# An antibody Fv against an Azospirillum STAS domain-containing protein

Target sequence: MEDLRESVVVDCSGPMTLAKVDEARDRIRDSMKSARRIDIDCAEAVETSICFIQLLLAARKSAAGRGVALHVRQPISAALRDALERGGFVGAAGSPREAEEFWIGEP

Starting Fv, with VH and VL each numbered sequentially: VH: QVQLQQPGAELVKPGASVKLSCKASGYTSTVDQMNWVKQRPGQGLEWIGNISSYFDLINYNERFKSKATLTVDTSSSTAYMQLSSLTSDDSAVYYCARADFDGDNYDYWGQGTLVTVSA VL: EIVMTQAAPSVPVTPGESVSISCRSSKSFTGSDGKNRIYWFLQRPGQSPQLLIYRVSNRFSGVPDRFSGSGSGTAFTLRISRVEAEDVGVYYCLQAQEVPYTFGAGTKLELK

Co-folded model of the target and the binder:
């Protein structure tokens, strides 16, 4: 008997230090075992680094492989959006539309 | 470019074990999952399982859970699959393949290792 | 476990013809994130599989536009317009929506 929750929210508020990224990784991993849907709340994320972006990309890949829906809640923080634009994940010419939809949602 | 390097062949005896390797070269990402696929001679593809070292998560096809053990050595960028208690039914080509769930899934395949189980 | 059925084990074709290869699933795909993870691969003789179509209808980089994918629910189709000699091989569909991932049995495209 599977005891799955309908959805889980993972709150990523404040400075996303290495310790905070590690905590979020553990919560996401645990949620993948117990929930059908995971929402990542990045509205209050600041000091976002490549490590945080890598976490969310890894989470997307792993959730898809387990049949878990993973979404980044809209809106994302300005800090995260700036980091994504500087890194070419959003706003780059030729970027796949699906990749941008993951980060900033459907237009 | 990413390349997945597999040994070409392994000749093994019934009842033994074999450990197959899949070494990634080029761009290496800890966020990717490594998949393993079996193909018996003249037959179709069968998914064995995959492994994510990032989340320490392994998914097995239940049919292979007692046969295959997946591991990864991130320091050498090498994934492994051990097959135990070999029988003639295990004679097949075994592929490793990287998965990318956002549009690039299964876009890198090894050349496959032919495992022959013979007395 | 989701069974993927490719009812035709082989399809003979003359170069220049168009052909469709069908794949049916034992479960309707209404994925929890709204994406259907149905893939099409070509395996040419003596080679590893190569990706053609990802998530039902998206062509993988470098794949000619004569290849297209479509479908919904339980029925999925790979269409090859103006078949060329290099297109011979075995075509597999794959669902990667749920563990265990499952392939269809394959459809061999043969020249007449």
């Amino acid at each position: 008997m599977e005891d799955l929750r309908e959805s889980v929210v993972v709150d990523c508020s404040g400075p996303m230090t290495l310790a905070k990224v590690d905590e979020a990784r553990d919560r996401i991993r645990d949620s993948m075992k117990s929930a059908r849907r995971i929402d990542i709340d990045c509205a209050e994320a600041v000091e976002t680094s490549i490590c945080f972006i890598q976490l969310l990309l890894a989470a997307r890949k792993s959730a898809a492989g387990r049949g878990v829906a993973l979404h980044v809640r809209q809106p994302i923080s300005a800090a995260l959006r700036d980091a994504l634009e500087r890194g070419g994940f959003v706003g780059a010419a030729g970027s796949p539309r699906e990749a941008e939809e993951f980060w900033i949602g459907e237009p | 470019q990413v390349q997945l390097q597999q040994p070409g062949a392994e000749l093994v005896k019934p009842g033994a074990s074999v450990k197959l390797s899949c070494k990634a070269s080029g761009y290496t990402s800890t966020v990717d999952q490594m998949n393993w696929v079996k193909q018996r001679p003249g037959q179709g593809l069968e998914w064995i399982g995959n492994i994510s070292s990032y989340f320490d998560l392994i998914n097995y096809n239940e049919r292979f859970k007692s046969k295959a053990t997946l591991t990864v050595d991130t320091s050498s960028s090498t994934a492994y699959m051990q097959l135990s208690s070999l029988t003639s039914d295990d004679s097949a080509v075994y592929y490793c393949a990287r998965a990318d769930f956002d549009g690039d899934n299964y876009d890198y395949w090894g050349q496959g290792t032919l495992v022959t189980v013979s007395a | 476990e989701i069974v993927m059925t490719q009812a035709a084990p082989s399809v003979p074709v003359t170069p220049g013809e168009s052909v469709s290869i069908s794949c049916r699933s034992s479960k309707s795909f209404t994925g929890s994130d709204g994406k259907n993870r149905i893939y099409w691969f070509l395996q040419r003789p003596g080679q590893s599989p190569q990706l053609l179509i990802y998530r039902v209808s998206n062509r993988f980089s470098g794949v000619p536009d004569r290849f297209s994918g479509s479908g919904s629910g339980t029925a999925f189709t790979l269409r090859i317009s103006r078949v060329e000699a290099e297109d011979v091989g075995v075509y597999y569909c794959l669902q990667a929506q749920e563990v265990p991932y499952t392939f269809g049995a394959g459809t061999k495209l043969e020249l007449k």

All structures and effects described here come from computation, and none has been measured experimentally.

## VH Val31 to Ile and VL Ser32 to Gly

Swapping VH Val31 to Ile and VL Ser32 to Gly weakens predicted binding. Neither original residue, in CDR-H1 and CDR-L1 respectively, keeps a steady contact with the target, and the variant cannot be placed reliably. The contacts do not explain the loss, and the starting Fv remains the parent sequence.

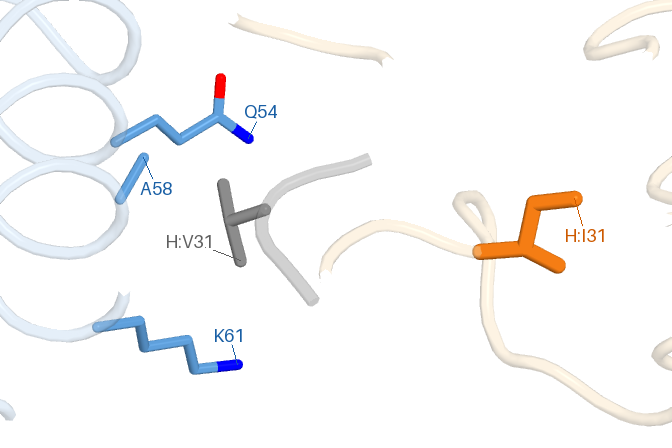
VH Val31 to Ile, overlaid on the parent pose, with the old side chain gray, the new one orange and target Gln54, Ala58 and Lys61 blue. Only one of the repeated predictions is pictured each time, with dashes for its possible hydrogen bonds; the text counts only contacts that most of the models share.

## VH Tyr54 to Ile and VH Leu57 to Phe

With VH Tyr54 to Ile and VH Leu57 to Phe, both in CDR-H2, predicted binding is weaker. In the parent sequence, the tyrosine lies against target Arg25, Leu55 and Ala58, and the leucine meets target Arg29. The variant has no dependable pose, so either the lost ring at 54 or the added bulk at 57 could be responsible.

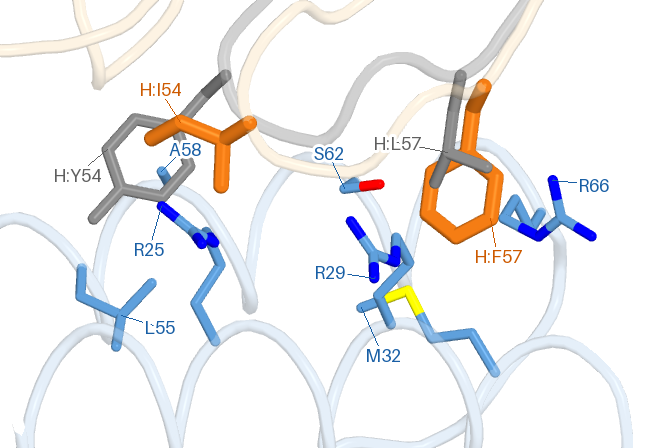
VH Tyr54 to Ile and Leu57 to Phe, with target Arg25, Arg29, Met32, Leu55 and Ala58.

## VH Phe101 to Trp

Predicted binding is weaker on changing VH Phe101 to Trp. This CDR-H3 phenylalanine rests against target Lys61 and Ala64. A larger indole may fit that helical surface poorly, although the new complex is too uncertain to show it.

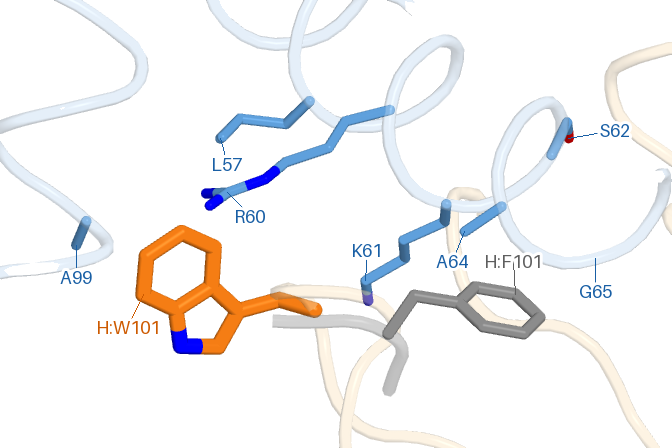
VH Phe101 to Trp, overlaid on the parent pose, near target Arg60, Lys61 and Ala64.

## VH Tyr54 to Phe

The swap of VH Tyr54 to Phe gives weaker predicted binding. It keeps the ring that contacts target Arg25, Leu55 and Ala58 and removes only the hydroxyl, yet no clear binding mode emerges. The hydroxyl may therefore matter, though the contacts identify no partner for it.

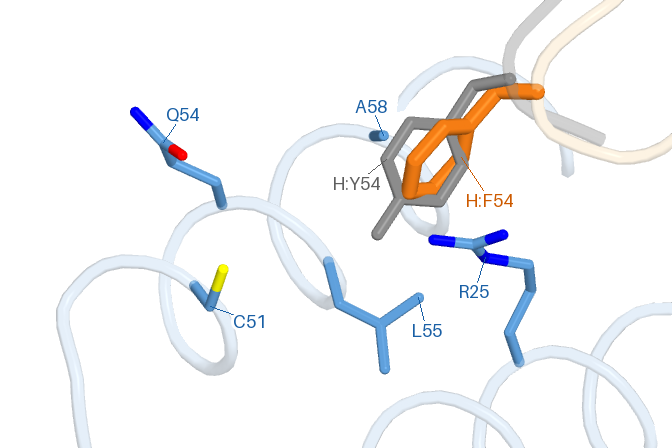
VH Tyr54 to Phe beside target Arg25, Gln54, Leu55 and Ala58.

## VH Tyr54 to Trp

Changing VH Tyr54 to Trp also weakens predicted binding. Tryptophan offers a broader ring to target Arg25, Leu55 and Ala58, but its placement is unresolved. Together with the phenylalanine result, this suggests that the site prefers tyrosine's particular shape and polarity, and that being aromatic is not enough.

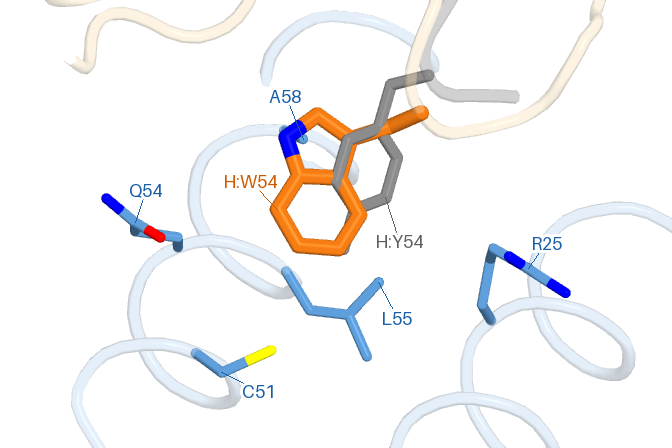
VH Tyr54 to Trp with target Arg25, Cys51, Leu55 and Ala58.

## VH Asp102 to His

The variant carrying VH Asp102 to His is predicted to bind more weakly. The CDR-H3 aspartate sits against target Arg60, where a negative charge is a natural match. Histidine gives up that charge, a plausible cause of the loss, but its own contacts cannot be assigned.

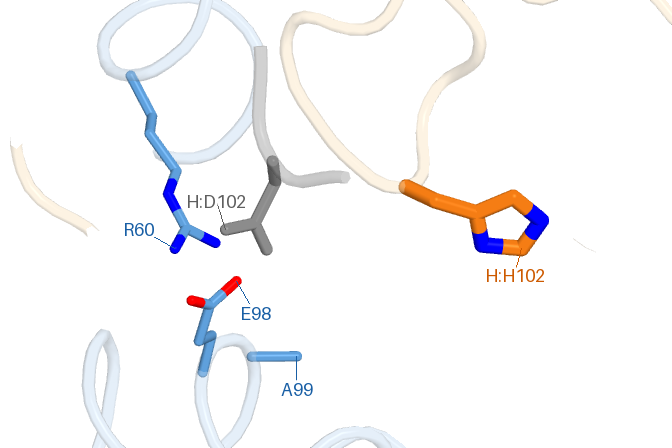
VH Asp102 to His, overlaid on the parent pose, with target Arg60, Glu98 and Ala99.

## VH Phe55 to Tyr and VH Asp102 to Val

Pairing VH Phe55 to Tyr with VH Asp102 to Val leaves predicted binding weaker. The phenylalanine nestles between two helical stretches of the target, with Arg25, Ile28, Arg29 and Met32 on one and Leu55, Ala58, Ala59 and Ser62 on the other. A hydroxyl could be costly to bury in this largely nonpolar pocket, while valine removes the charge beside target Arg60. The variant has no trustworthy pose, and the two effects cannot be separated.

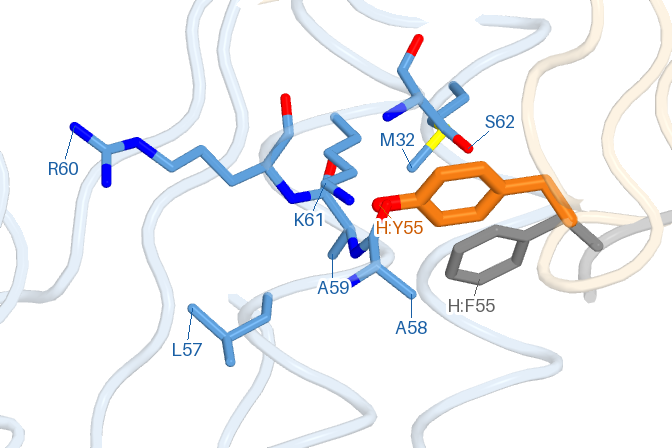
VH Phe55 to Tyr, overlaid on the parent pose, with target Met32, Ala58, Ala59 and Ser62.

## VH Val31 to Leu and VH Asp102 to Ser

Weaker predicted binding follows from VH Val31 to Leu plus VH Asp102 to Ser. The valine has no lasting target contact, the aspartate adjoins target Arg60, and where their replacements sit is uncertain. Histidine, valine and serine at VH 102 all lack the negative charge, which fits a role for it, although only histidine is tested alone.

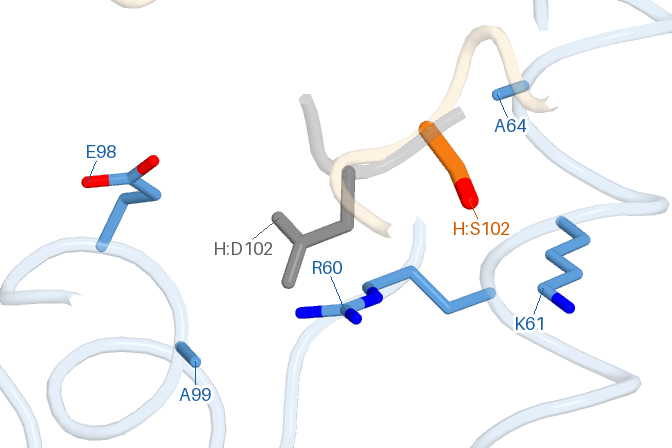
VH Asp102 to Ser near target Arg60, Lys61 and Ala64.

## VH Ser52 to Tyr and VH Leu57 to Tyr

Together, VH Ser52 to Tyr and VH Leu57 to Tyr make predicted binding weaker. The serine only grazes target Ser62, and the leucine leans on target Arg29. Two added rings may crowd CDR-H2 against the helices, but there is no reliable model of the complex to confirm this.

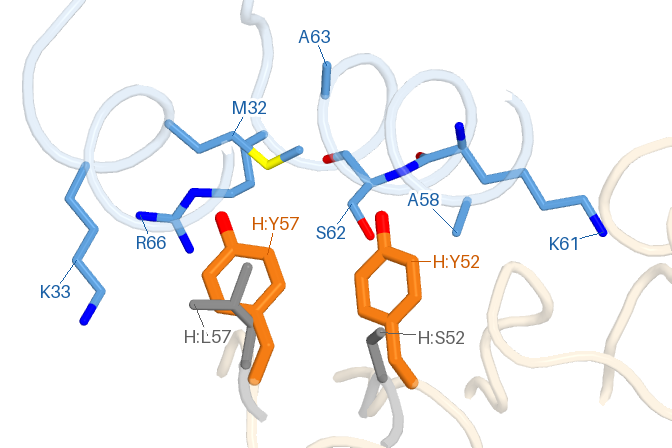
VH Ser52 to Tyr and Leu57 to Tyr, overlaid on the parent pose, with target Met32, Lys33, Ser62 and Arg66.

## VH Tyr54 to Trp and VL Tyr101 to Arg

Predicted binding weakens when VH Tyr54 to Trp is combined with VL Tyr101 to Arg. In the parent sequence, VL Tyr101 in CDR-L3 lies against target Gly65 and hydrogen bonds to its backbone. The variant settles into no convincing arrangement. Since the tryptophan is already unfavorable alone, this says little about the arginine.

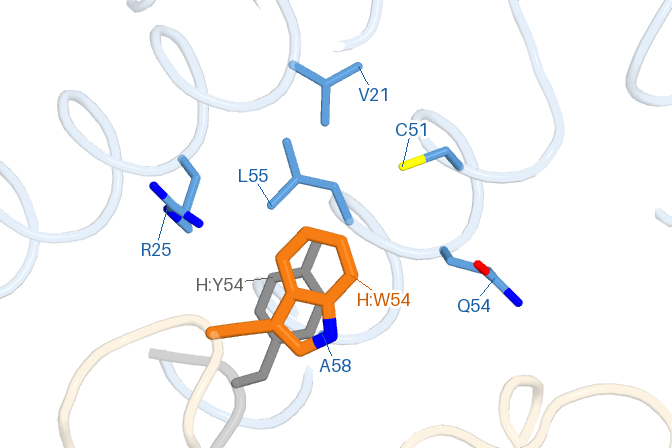
VH Tyr54 to Trp among target Val21, Arg25, Leu55 and Ala58.

## VL Val99 to Leu and VL Tyr101 to His

With VL Val99 to Leu and VL Tyr101 to His, predicted binding is much stronger. Where valine only brushes target Gly65, the longer leucine reaches target Arg66, whose aliphatic stem can suit a nonpolar neighbor. Histidine keeps both the contact with target Gly65 and the hydrogen bond to its backbone, using a smaller ring.

Elsewhere, VH Asn50 gains a hydrogen bond to that same backbone, VH Asp32 meets target Lys61, and VH Phe101 meets target Leu57. The Fv may be seating better as a whole, but neither swap can take the credit alone. Both are carried forward in the new parent sequence.

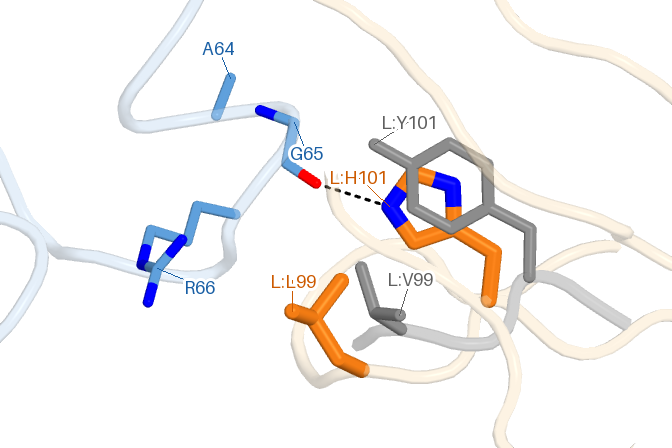
VL Val99 to Leu and Tyr101 to His with target Ala64, Gly65 and Arg66.

## VH Tyr106 to Glu

Swapping VH Tyr106 to Glu leaves predicted binding about the same. The CDR-H3 tyrosine has no stable target contact, whereas glutamate forms a salt bridge with target Lys61. VH Asp102 adds a backbone hydrogen bond to target Arg60 and contact with target Ala64, and VL Asp33 reaches target His71.

However, target Lys61 loses its contact with VH Asp32 and its backbone hydrogen bond from VH Asp100, while VH Phe101 leaves target Leu57. Gains and losses appear to cancel, and the swap is not kept.

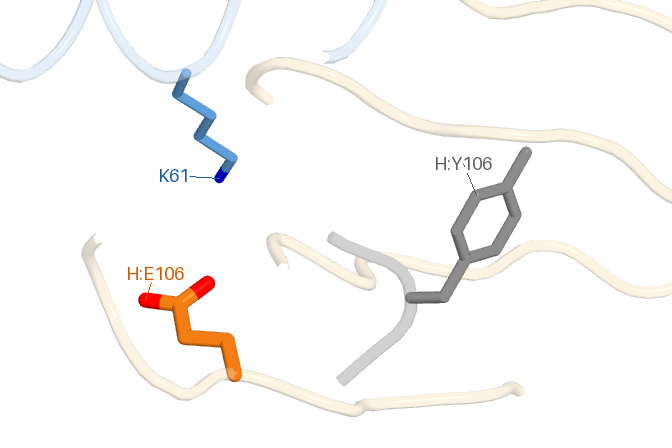
VH Tyr106 to Glu with target Lys61, the parent Fv overlaid on the new pose.

## VH Asp100 to Ser

Predicted binding is essentially unchanged by VH Asp100 to Ser. Both residues make a backbone hydrogen bond with target Lys61, which probably explains why the side chain matters little in this setting. The parent sequence retains aspartate.

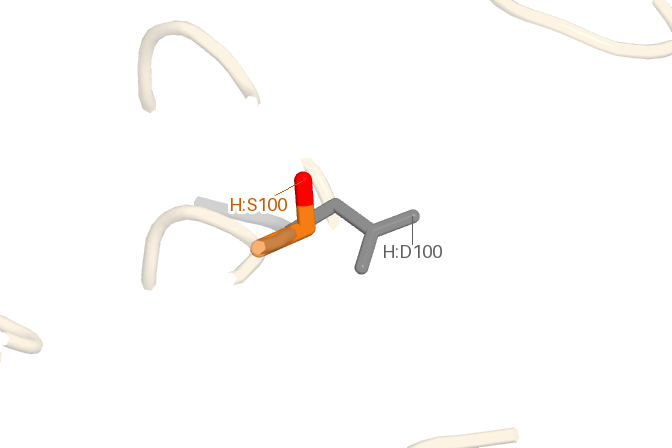
Close-up of VH Asp100 to Ser.

## VH Ala99 to Leu

Changing VH Ala99 to Leu strengthens predicted binding. The alanine touches target Lys61, while leucine has no steady target contact, so the benefit looks indirect. Neighboring VH Asp100 trades its backbone hydrogen bond to target Lys61 for close packing and a salt bridge. VH Phe101 moves its contact from target Leu57 to Ala64, and VH Asp32 loses touch with target Lys61.

The bulkier residue may reshape CDR-H3 so that an existing charge is better placed. This variant becomes the parent sequence.

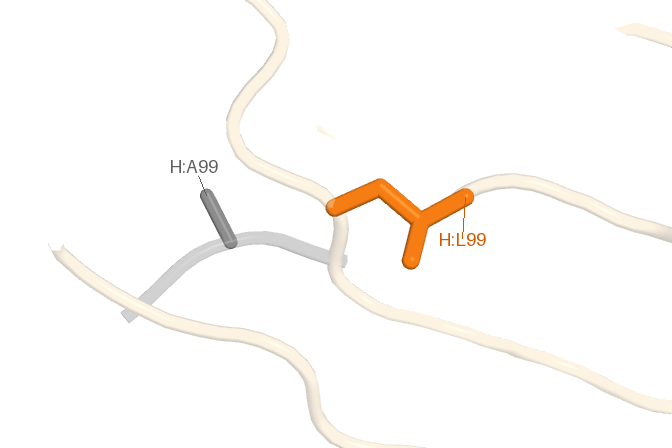
VH Ala99 to Leu, with the parent Fv overlaid on the new pose.

## VH Phe55 to Leu

The swap of VH Phe55 to Leu results in weaker predicted binding. Phenylalanine spans the pocket between the helices, but leucine reaches only target Ala58 and Ala59, and the Fv shifts. Hydrogen bonds are lost between VH Asn50 and target Gly65, VH Ser52 and target Ser62, and VH Tyr54 and target Arg25.

New contacts, including a salt bridge from VH Asp56 to target Arg29, apparently cannot make up for an underfilled pocket. Phenylalanine stays.

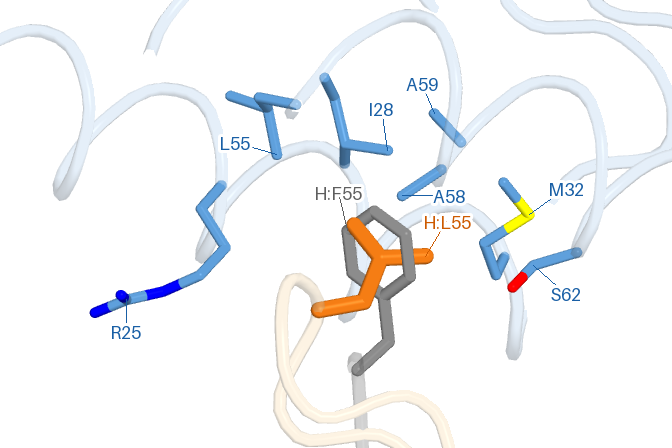
VH Phe55 to Leu among target Arg25, Ile28, Met32, Leu55, Ala58, Ala59 and Ser62.

## VH Asn105 to Leu

Predicted binding is much weaker with VH Asn105 to Leu. The CDR-H3 asparagine hydrogen bonds to target Lys61, which leucine's nonpolar side chain cannot do, and the position loses its hold on the target. VH Asp100 also loses its packing and salt bridge with that lysine, and VH Asp102 no longer rests against target Arg60. The amide may thus help organize the surrounding polar network, and the parent sequence keeps it.

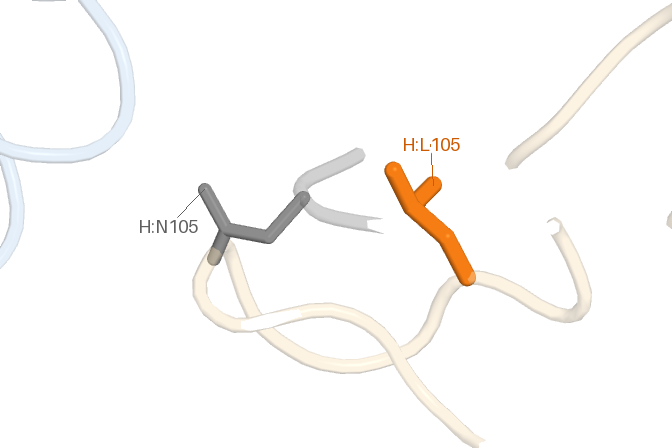
VH Asn105 to Leu, with the parent Fv overlaid on the new pose.

## The Fv with VH Ala99 to Leu, VL Val99 to Leu and VL Tyr101 to His

The best design carries these three swaps. Its predicted binding is much stronger than that of the starting Fv, and its interface is modelled with moderate confidence.

Final sequence: VH: QVQLQQPGAELVKPGASVKLSCKASGYTSTVDQMNWVKQRPGQGLEWIGNISSYFDLINYNERFKSKATLTVDTSSSTAYMQLSSLTSDDSAVYYCARLDFDGDNYDYWGQGTLVTVSA VL: EIVMTQAAPSVPVTPGESVSISCRSSKSFTGSDGKNRIYWFLQRPGQSPQLLIYRVSNRFSGVPDRFSGSGSGTAFTLRISRVEAEDVGVYYCLQAQELPHTFGAGTKLELK

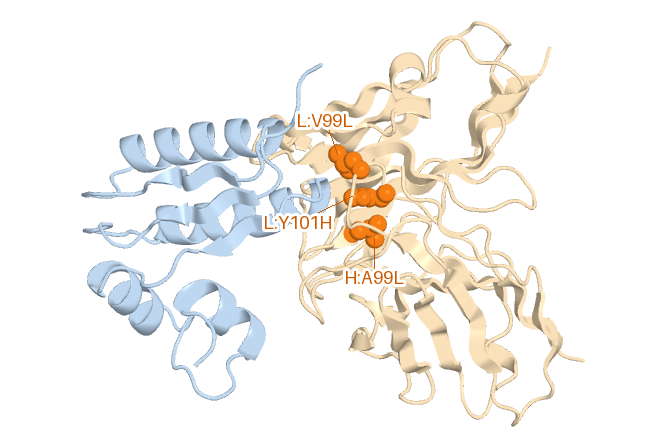
The whole final complex, with the target pale blue, the Fv pale orange and the side chains that differ from the start as orange spheres.

## What this target wants from a binder

The predictions favor an aromatic anchor in CDR-H2, with VH Phe55 filling the pocket between the target helices and VH Tyr54 lying against target Arg25, Leu55 and Ala58. Around target Arg60 and Lys61, they favor acidic and polar partners: VH Asp102 forms salt bridges with both in the final model, while VH Asp100 and Asn105 engage the lysine. Leucine at VH 99 appears to support this arrangement indirectly.

At target Gly65 and Arg66, the favored CDR-L3 pair is VL Leu99 with VL His101, combining nonpolar contact with a hydrogen bond to the target backbone. The model also has hydrogen bonds there from VH Asn50 and Asn59, and a salt bridge from VL Arg55 to target Glu98, though no variant tests these.

The predictions argue against shrinking VH Phe55, replacing VH Tyr54 even with another aromatic, enlarging VH Phe101, removing the charge at VH 102 and, above all, putting a nonpolar residue in place of VH Asn105. They also suggest judging a new salt bridge by what happens around it, since contacts lost nearby may cancel the gain.